Designing a minibinder for a YbaB/EbfC family protein

The target is a YbaB/EbfC family nucleoid-associated protein from Micromonospora.

Target sequence: MQPQQEPFGLEAFAQQTREMQERMQHVQDRLLAAEATGTAGDGLVSITLTAGGEVRQVFVDPSLADPARLGTLEELLAEAFTRANEAMRRLTDDGIRPLMQDLAWLTDRLPG

Starting binder sequence: MSDSLFDLFIDFFEQLERELEDLREADLSDDDARRALRRIVRRFFREFERRFRRRRRRRRRARR

Structure prediction before any mutation:
Amino acid sequence: MQPQQEPFGLEAFAQQTREMQERMQHVQDRLLAAEATGTAGDGLVSITLTAGGEVRQVFVDPSLADPARLGTLEELLAEAFTRANEAMRRLTDDGIRPLMQDLAWLTDRLPG
Amino acid sequence: MSDSLFDLFIDFFEQLERELEDLREADLSDDDARRALRRIVRRFFREFERRFRRRRRRRRRARR
Repeated sequence: MQPQQEPFGLEAFAQQTREMQERMQHVQDRLLAAEATGTAGDGLVSITLTAGGEVRQVFVDPSLADPARLGTLEELLAEAFTRANEAMRRLTDDGIRPLMQDLAWLTDRLPG
Repeated sequence: MSDSLFDLFIDFFEQLERELEDLREADLSDDDARRALRRIVRRFFREFERRFRRRRRRRRRARR
């Protein structure tokens, strides 16, 4: 005897998808307003990015304002930018994790 | 073609809402309604996997 699966209810499914849609909209709003910062050189350089990939802010410690340190500054800027992008990716991945859990729930409710 | 992950979710929920409306009016059996919704959910999940896991696409040609 195969036990009865959870009964499929069209209205219960519709209610759950409405809640997921509301959660998705809140996640989207939060991530669109998000900023991520990458740092390098133990804080001598930092870069802040917006969700759209725009640079919101660059900080360079005045100790790097020296022509003899130009190569170091270039390296730290590249590192900071890379880390800022990694931070933004992490924010995005963490922000969508609840939506991924919602999707897994949906597929469990609709077995073949 | 959407380049945004959120555009995929928006399209997905819009498709679900339209199908739910149609299913309410069609008065189909629960099994038919479930299959119709499953098709939409599976299509979205497949599209999401394709976009979200693109770097795994060049993984192996698994030796066919």

All structures and binding effects here are computed, and experiments would be needed to confirm them.

Step 1. Q: What do Asp30Glu and Phe52Trp, both in the binder's second helix, do to the starting design? A: Predicted binding is weaker. Asp30 only grazed the target's Phe8, and Glu30 has no lasting partner. The larger Trp52 reaches the target where Phe52 did not, hydrogen bonding to Asp93 and resting against Met100. These contacts do not explain the decline, and the start remains the working design.

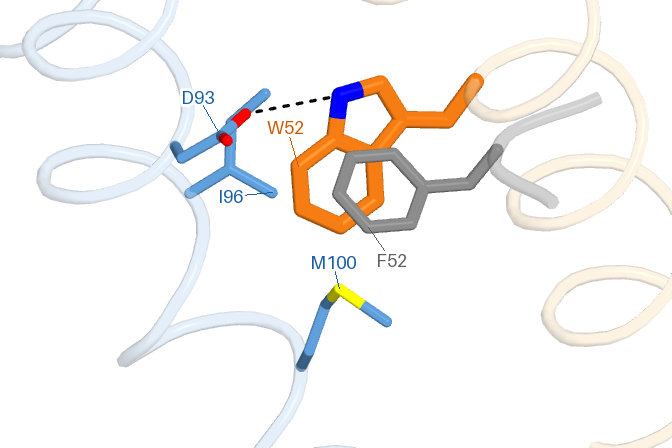
Phe52Trp, with the old side chain gray, the new one orange, and target residues Asp93, Ile96 and Met100 blue. Only one of the repeated predictions is pictured each time, with dashes for its possible hydrogen bonds; only those that persist from model to model count as bonds in the text.

Step 2. Q: What if Asp30Glu comes with Arg63Ala, near the binder's C-terminus? A: The pair is expected to hurt badly. The binder can no longer be placed reliably on the target. Since Asp30 made little contact and Arg63 had no regular partner, the old interface offers no clear reason.

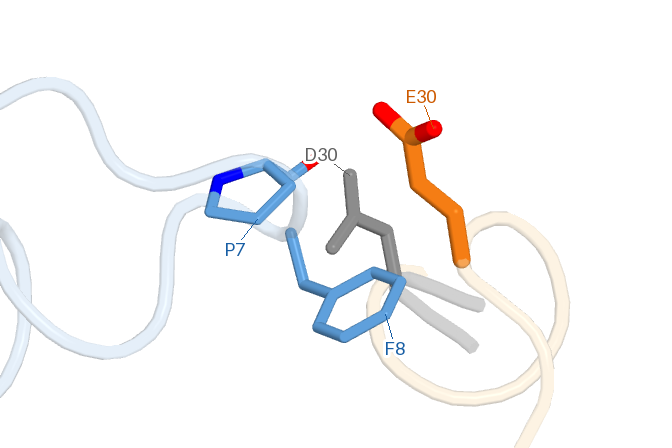
Asp30Glu beside the target's Pro7 and Phe8.

Step 3. Q: How do Phe6Leu in the first helix and Arg38Leu in the second fare? A: Predicted binding is much weaker, with no dependable bound structure. Phe6 covered the target's Met24, Val27, Gln28 and Leu31, while Arg38 lay against its terminal loop at Leu110 and Gly112. Leucine is smaller than either, so it may fall short at both sites.

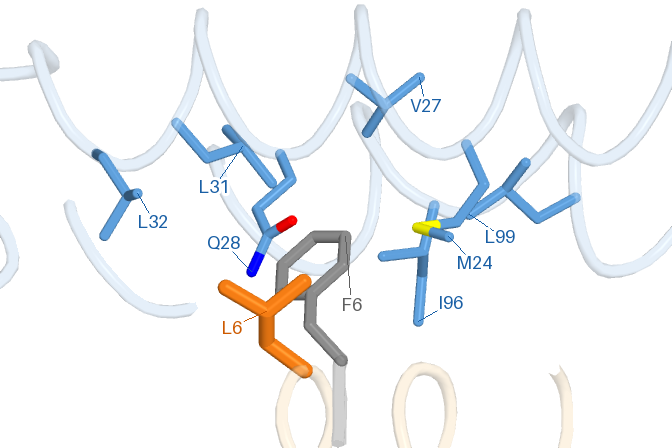
Phe6Leu laid onto the earlier design's pose, near target residues including Met24, Val27, Gln28 and Leu31.

Step 4. Q: What follows from Phe9Pro and Arg24Trp in the first helix? A: They are expected to hurt severely, and the binding mode becomes uncertain. Phe9 bridged the target's Met24, Leu99 and Leu103, and Arg24 formed a salt bridge with its Glu11. Proline removes the aromatic ring and probably distorts the helix, while tryptophan cannot supply the charge.

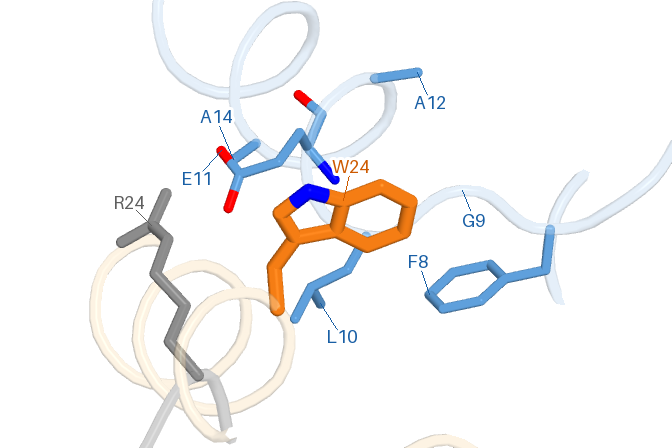
Arg24Trp laid onto the earlier design's pose, near target residues including Leu10, Glu11 and Ala14.

Step 5. Q: What happens with Ile10Asn in the first helix, plus Arg56Gln and Arg59Gln late in the second? A: Predicted binding is stronger. Ile10 leaned on the target's Met24, whereas Asn10 lightly meets both Met24 and Gln28. Neither arginine had a steady partner, and Gln56 and Gln59 now brush the target's Asp93 and Arg89, respectively. The binder's Phe48 also gains contact with target Ile96, and its Phe52 with Met100. Less positive charge near Arg89 may let this end settle closer, though no edit is isolated. All three enter the working design.

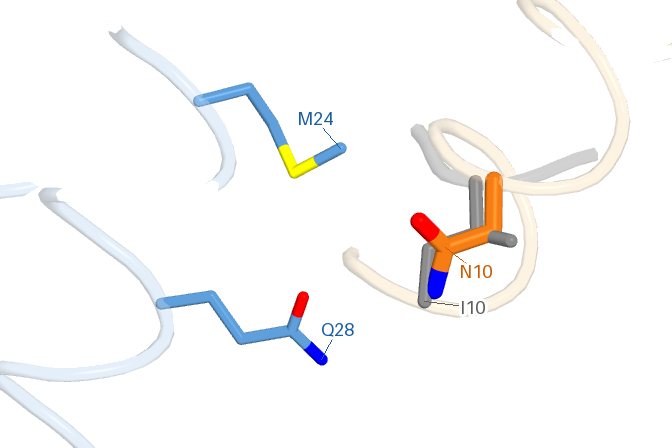
Ile10Asn beside the target's Met24 and Gln28.

Step 6. Q: How does the binder respond to Arg24Ile, Phe52Lys and Arg55Ala? A: A large loss of binding is predicted. Ile24 touches the target's Leu10 but gives up the salt bridge to Glu11. Lys52 abandons the hydrophobic patch at target Ile96 and Met100, and Ala55 loses arginine's salt bridge to target Asp93. Removing two charge pairs and an aromatic contact plausibly accounts for the result.

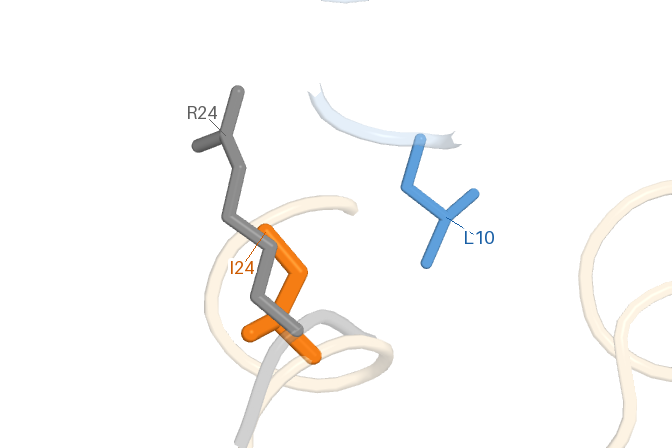
Arg24Ile beside the target's Leu10, with the old binder laid onto the new pose.

Step 7. Q: What about Phe6Met with Arg34Asn in the second helix? A: Predicted binding is far weaker, and no convincing complex emerges. Flexible methionine may cover the target's Met24, Val27 and Leu31 less well than a flat ring. Arg34 touched the target's Phe8 and Leu110 and hydrogen bonded to its Pro111 backbone, a span probably too great for asparagine.

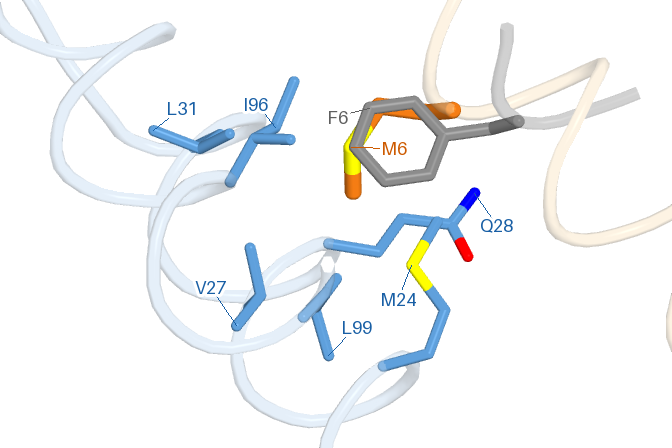
Phe6Met among target residues including Met24, Val27, Gln28 and Leu31.

Step 8. Q: Where do Leu5Lys, near the binder's N-terminus, and Arg34Ile lead? A: They are expected to hurt greatly. Lys5 keeps leucine's contact with the target's Ile96 and adds a salt bridge to Asp93. Ile34 touches target Leu110 and Pro111 but loses Phe8 and the backbone hydrogen bond. Meanwhile, the binder's Phe9 slides from target Leu99 and Leu103 to Ile96 and Met100, so the new charge pair may come at the price of a poorer overall fit.

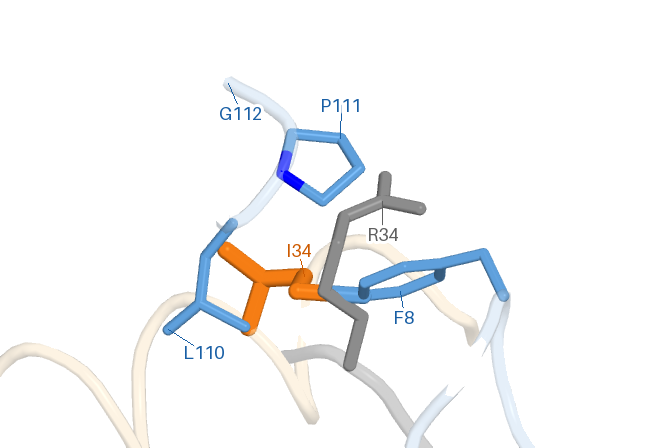
Arg34Ile near the target's Phe8, Leu110, Pro111 and Gly112.

Step 9. Q: What is the effect of Phe9Leu and Arg38Ile? A: Predicted binding falls sharply, leaving the binder's position in doubt. Leucine suits a helix but may not span the target's Met24, Leu99 and Leu103 as Phe9 did. Short, branched isoleucine also replaces the long Arg38 side chain beside target Leu110, so either edit could be responsible.

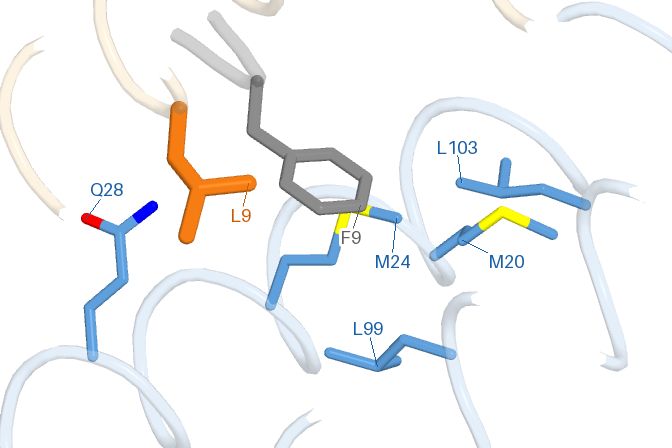
Phe9Leu among target residues including Met24, Leu99 and Leu103.

Step 10. Q: How do Phe12Val in the first helix and Arg38Gln turn out? A: Binding is predicted to be much weaker, without a trustworthy docked arrangement. Phe12 only skimmed the target's Leu103 and Leu106, but valine is smaller and less favorable in helices. Glutamine keeps position 38 polar while losing charge and reach beside target Leu110.

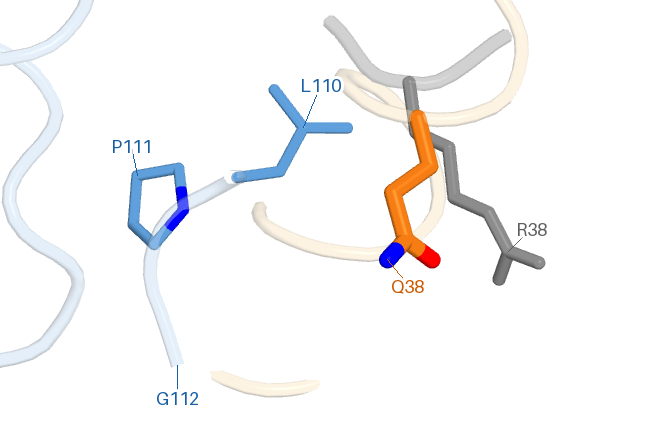
Arg38Gln near the target's Leu110, Pro111 and Gly112.

Step 11. Q: What comes of Glu17Leu and Arg24Lys in the first helix? A: They are expected to hurt. Leu17 meets the target's Thr17 and Arg18, where glutamate had no lasting contact. Lys24 preserves the salt bridge to target Glu11 and touches Leu10. However, the binder's Leu20, Phe48 and Phe52 lose contact with target Leu10, Ile96 and Met100, respectively, which may outweigh the local gains.

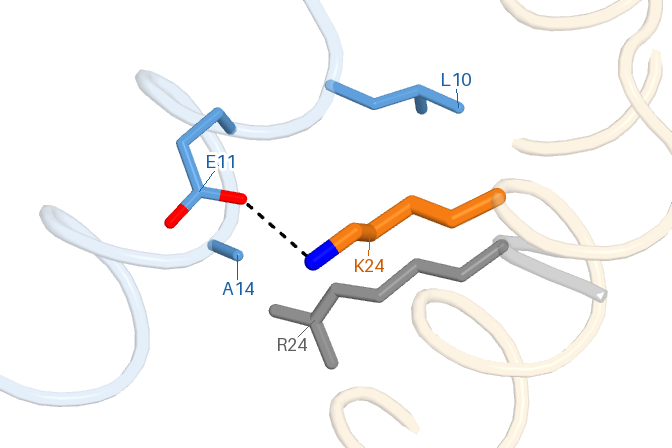
Arg24Lys near the target's Leu10, Glu11 and Ala14.

Step 12. Q: What do the binder edits Phe13Arg and Phe45Val do? A: Predicted binding is far weaker, and the complex is poorly defined. The binder's Phe13 sat against the target's Met20, Gln21 and Met24, a largely nonpolar surface where a charge is probably costly. Phe45, in the second helix, reached target Leu103 and Thr107, which valine may be too small to do.

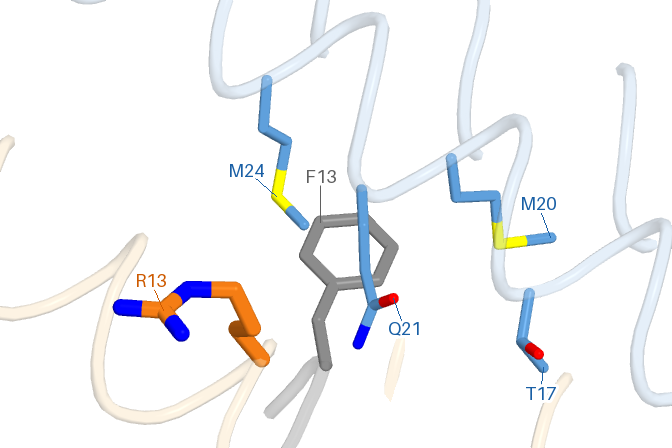
Phe13Arg near the target's Thr17, Met20, Gln21 and Met24.

Step 13. Q: What happens when Phe6Tyr accompanies Arg38Ile? A: The combination is expected to hurt badly, and the modelled placement is unreliable. Tyrosine keeps the ring but could push a hydroxyl into the hydrophobic site around the target's Val27 and Leu31. Arg38Ile, beside target Leu110, also featured in step 9, so tyrosine cannot be singled out.

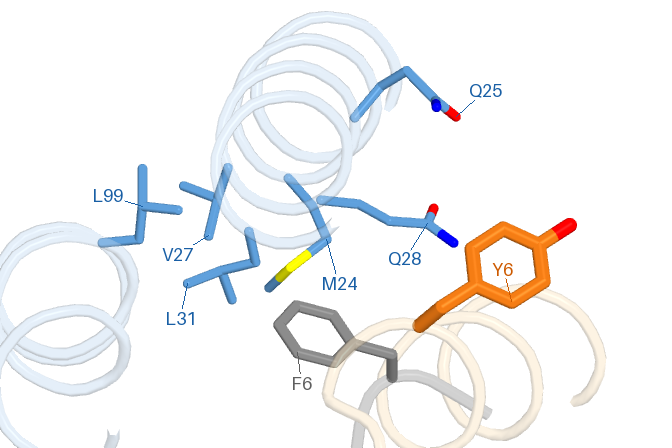
Phe6Tyr among target residues including Met24, Val27, Gln28 and Leu31.

Step 14. Q: How does the binder fare with Phe13Tyr and, in its second helix, Leu37Ala? A: Predicted binding is much weaker. Tyr13 retains phenylalanine's contacts with the target's Met20, Gln21 and Met24. Leu37 touched target Phe8, Phe13 and Leu110, but Ala37 keeps only Phe13, and the binder's Leu16, Leu20 and Arg34 each lose a nearby contact. The shrunken side chain at 37 is the likelier cause.

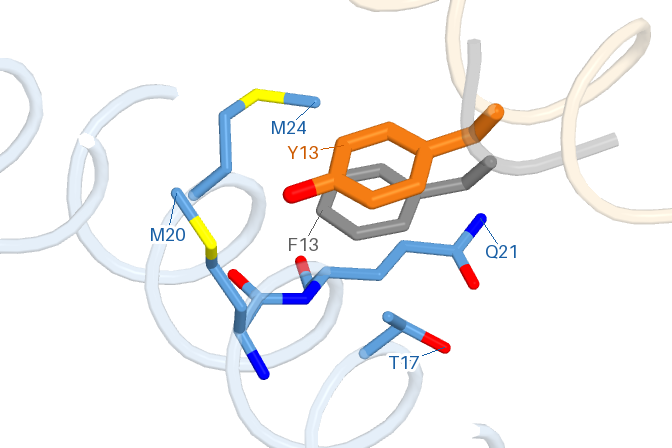
Phe13Tyr near the target's Thr17, Met20, Gln21 and Met24.

Step 15. Q: What results from Phe12Leu with Arg24Lys? A: Predicted binding drops steeply, and no clear binding mode remains. Lys24 could still pair with the target's Glu11 in step 11, which casts some suspicion on Phe12Leu. Despite its light contact with target Leu103 and Leu106, the Phe12 ring may support the binder's own core.

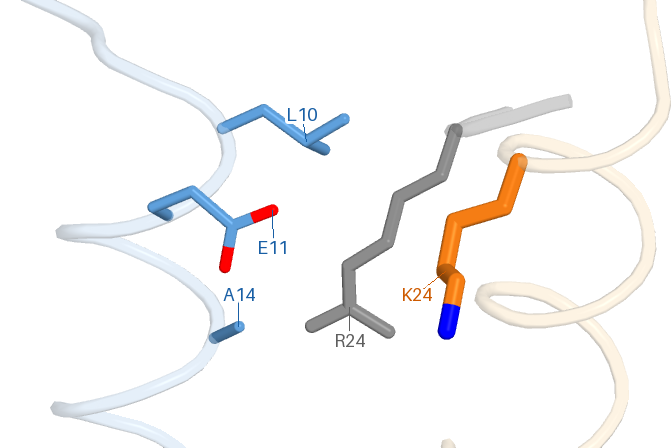
Arg24Lys laid onto the earlier design's pose, near the target's Leu10, Glu11 and Ala14.

Step 16. Q: What about the neighboring edits Leu37Phe and Arg38Lys? A: They are expected to hurt severely, leaving the bound structure uncertain. Phenylalanine may crowd the space Leu37 filled among the target's Phe8, Phe13 and Leu110. Lysine keeps the charge at 38 but lacks arginine's broad hydrogen-bonding head, which may matter beside the target's terminal loop.

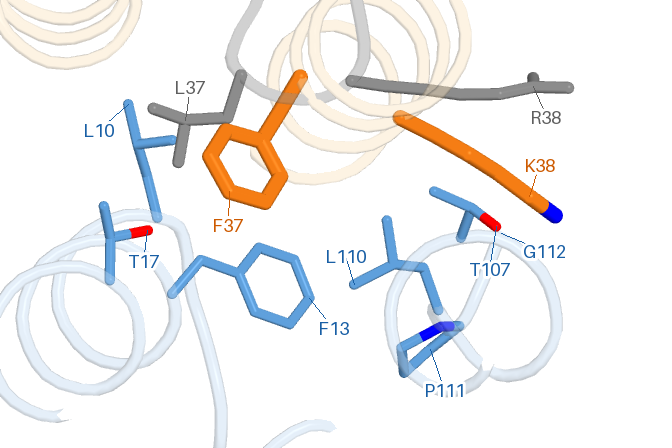
Leu37Phe and Arg38Lys near target residues including Leu10, Phe13, Leu110 and Pro111.

Step 17. Q: What do Phe13Tyr and Phe52Trp do together? A: They are expected to help. Tyr13 holds the same contacts with the target's Met20, Gln21 and Met24, while Trp52 keeps target Ile96 and Met100 and extends to Asp93. The binder's Asn10 gains a hydrogen bond to target Gln28. Broader aromatic coverage may contribute, although credit cannot be divided. Both edits appeared earlier in variants that fared worse, suggesting that context matters, and both now join the working design.

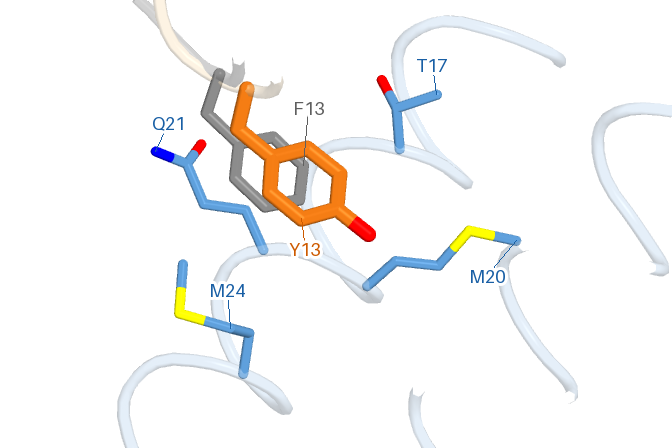
Phe13Tyr beside the target's Thr17, Met20, Gln21 and Met24.

Step 18. Q: How do Arg34Leu and Phe48Ile in the second helix turn out? A: Predicted binding is stronger. Arg34 by now only grazed the target's Phe8 and Leu110, whereas Leu34 nestles against Phe8, Gly9, Leu10 and Phe13. The binder's Asp30 and Ala33 also meet target Leu10, with Asp30 hydrogen bonding to its backbone. Ile48 keeps target Met100 but loses Ile96 and Leu103, and the binder's Leu23 and Leu37 each lose a contact. Leucine's shape may suit this hydrophobic corner better than the isoleucine of step 8, though the partner edits differ. Both edits are carried forward.

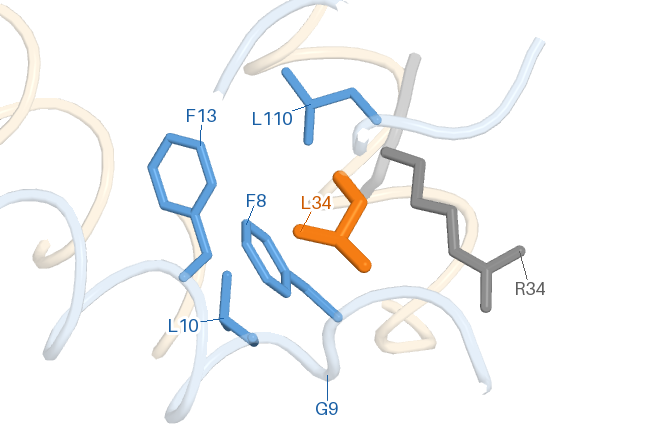
Arg34Leu near the target's Phe8, Gly9, Leu10, Phe13 and Leu110.

Step 19. Q: What is the effect of Ala36Met and Arg63Ala in the second helix? A: Predicted binding is about the same. Position 36 has no steady target contact with either side chain, and position 63 just brushes the target's Glu86 before and after. Both seem peripheral, and the working design stays as it is.

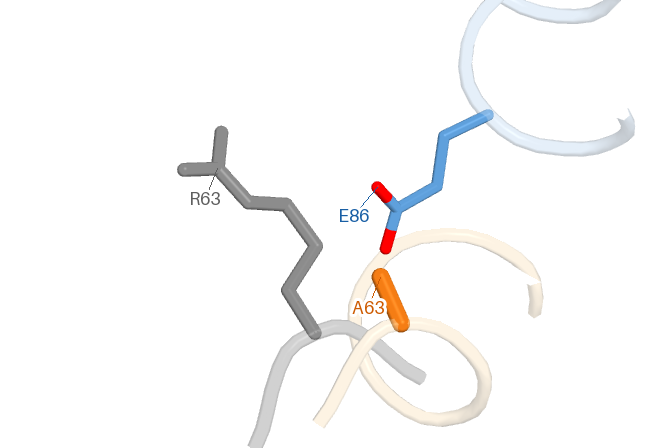
Arg63Ala beside the target's Glu86.

The best design is that of step 18, with far stronger predicted binding than the start and a confidently modelled interface. It carries Ile10Asn, Phe13Tyr, Arg34Leu, Phe48Ile, Phe52Trp, Arg56Gln and Arg59Gln.

Final binder sequence: MSDSLFDLFNDFYEQLERELEDLREADLSDDDALRALRRIVRRFFREIERRWRRRQRRQRRARR

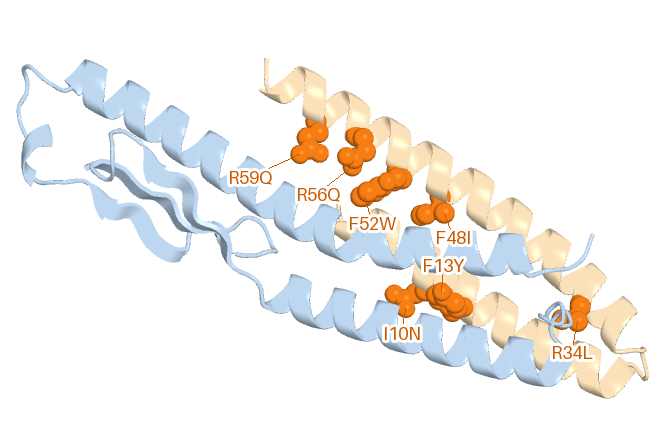
The final complex, with the target pale blue, the binder pale orange, and side chains that differ from the start shown as orange spheres.

Because edits always came in groups, the preferences at individual positions are inferences. The predictions favor a broad hydrophobic face with rings along the binder's first helix: Phe6, Phe9 and Tyr13 around the target's Met24, and Phe12 by its Leu103. In the second helix, they favor Leu34 and Leu37 against target Phe13, Phe45 against Leu103, and Ile48 and Trp52 over Met100.

Polar binder residues fit around this face: Asn10 by the target's Gln28, Arg24 by Glu11, Asp30 by the Leu10 backbone, Arg38 by the Pro111 backbone, Arg55 and Gln56 by Asp93, and neutral Gln59 by Arg89. The predictions argue against proline in the first helix, charges at binder positions 5, 13 or 52, smaller side chains at 6, 9, 12 or 45, and resizing Leu37. They also favor keeping Arg38, since every variant that replaced it lost a reliably modelled complex.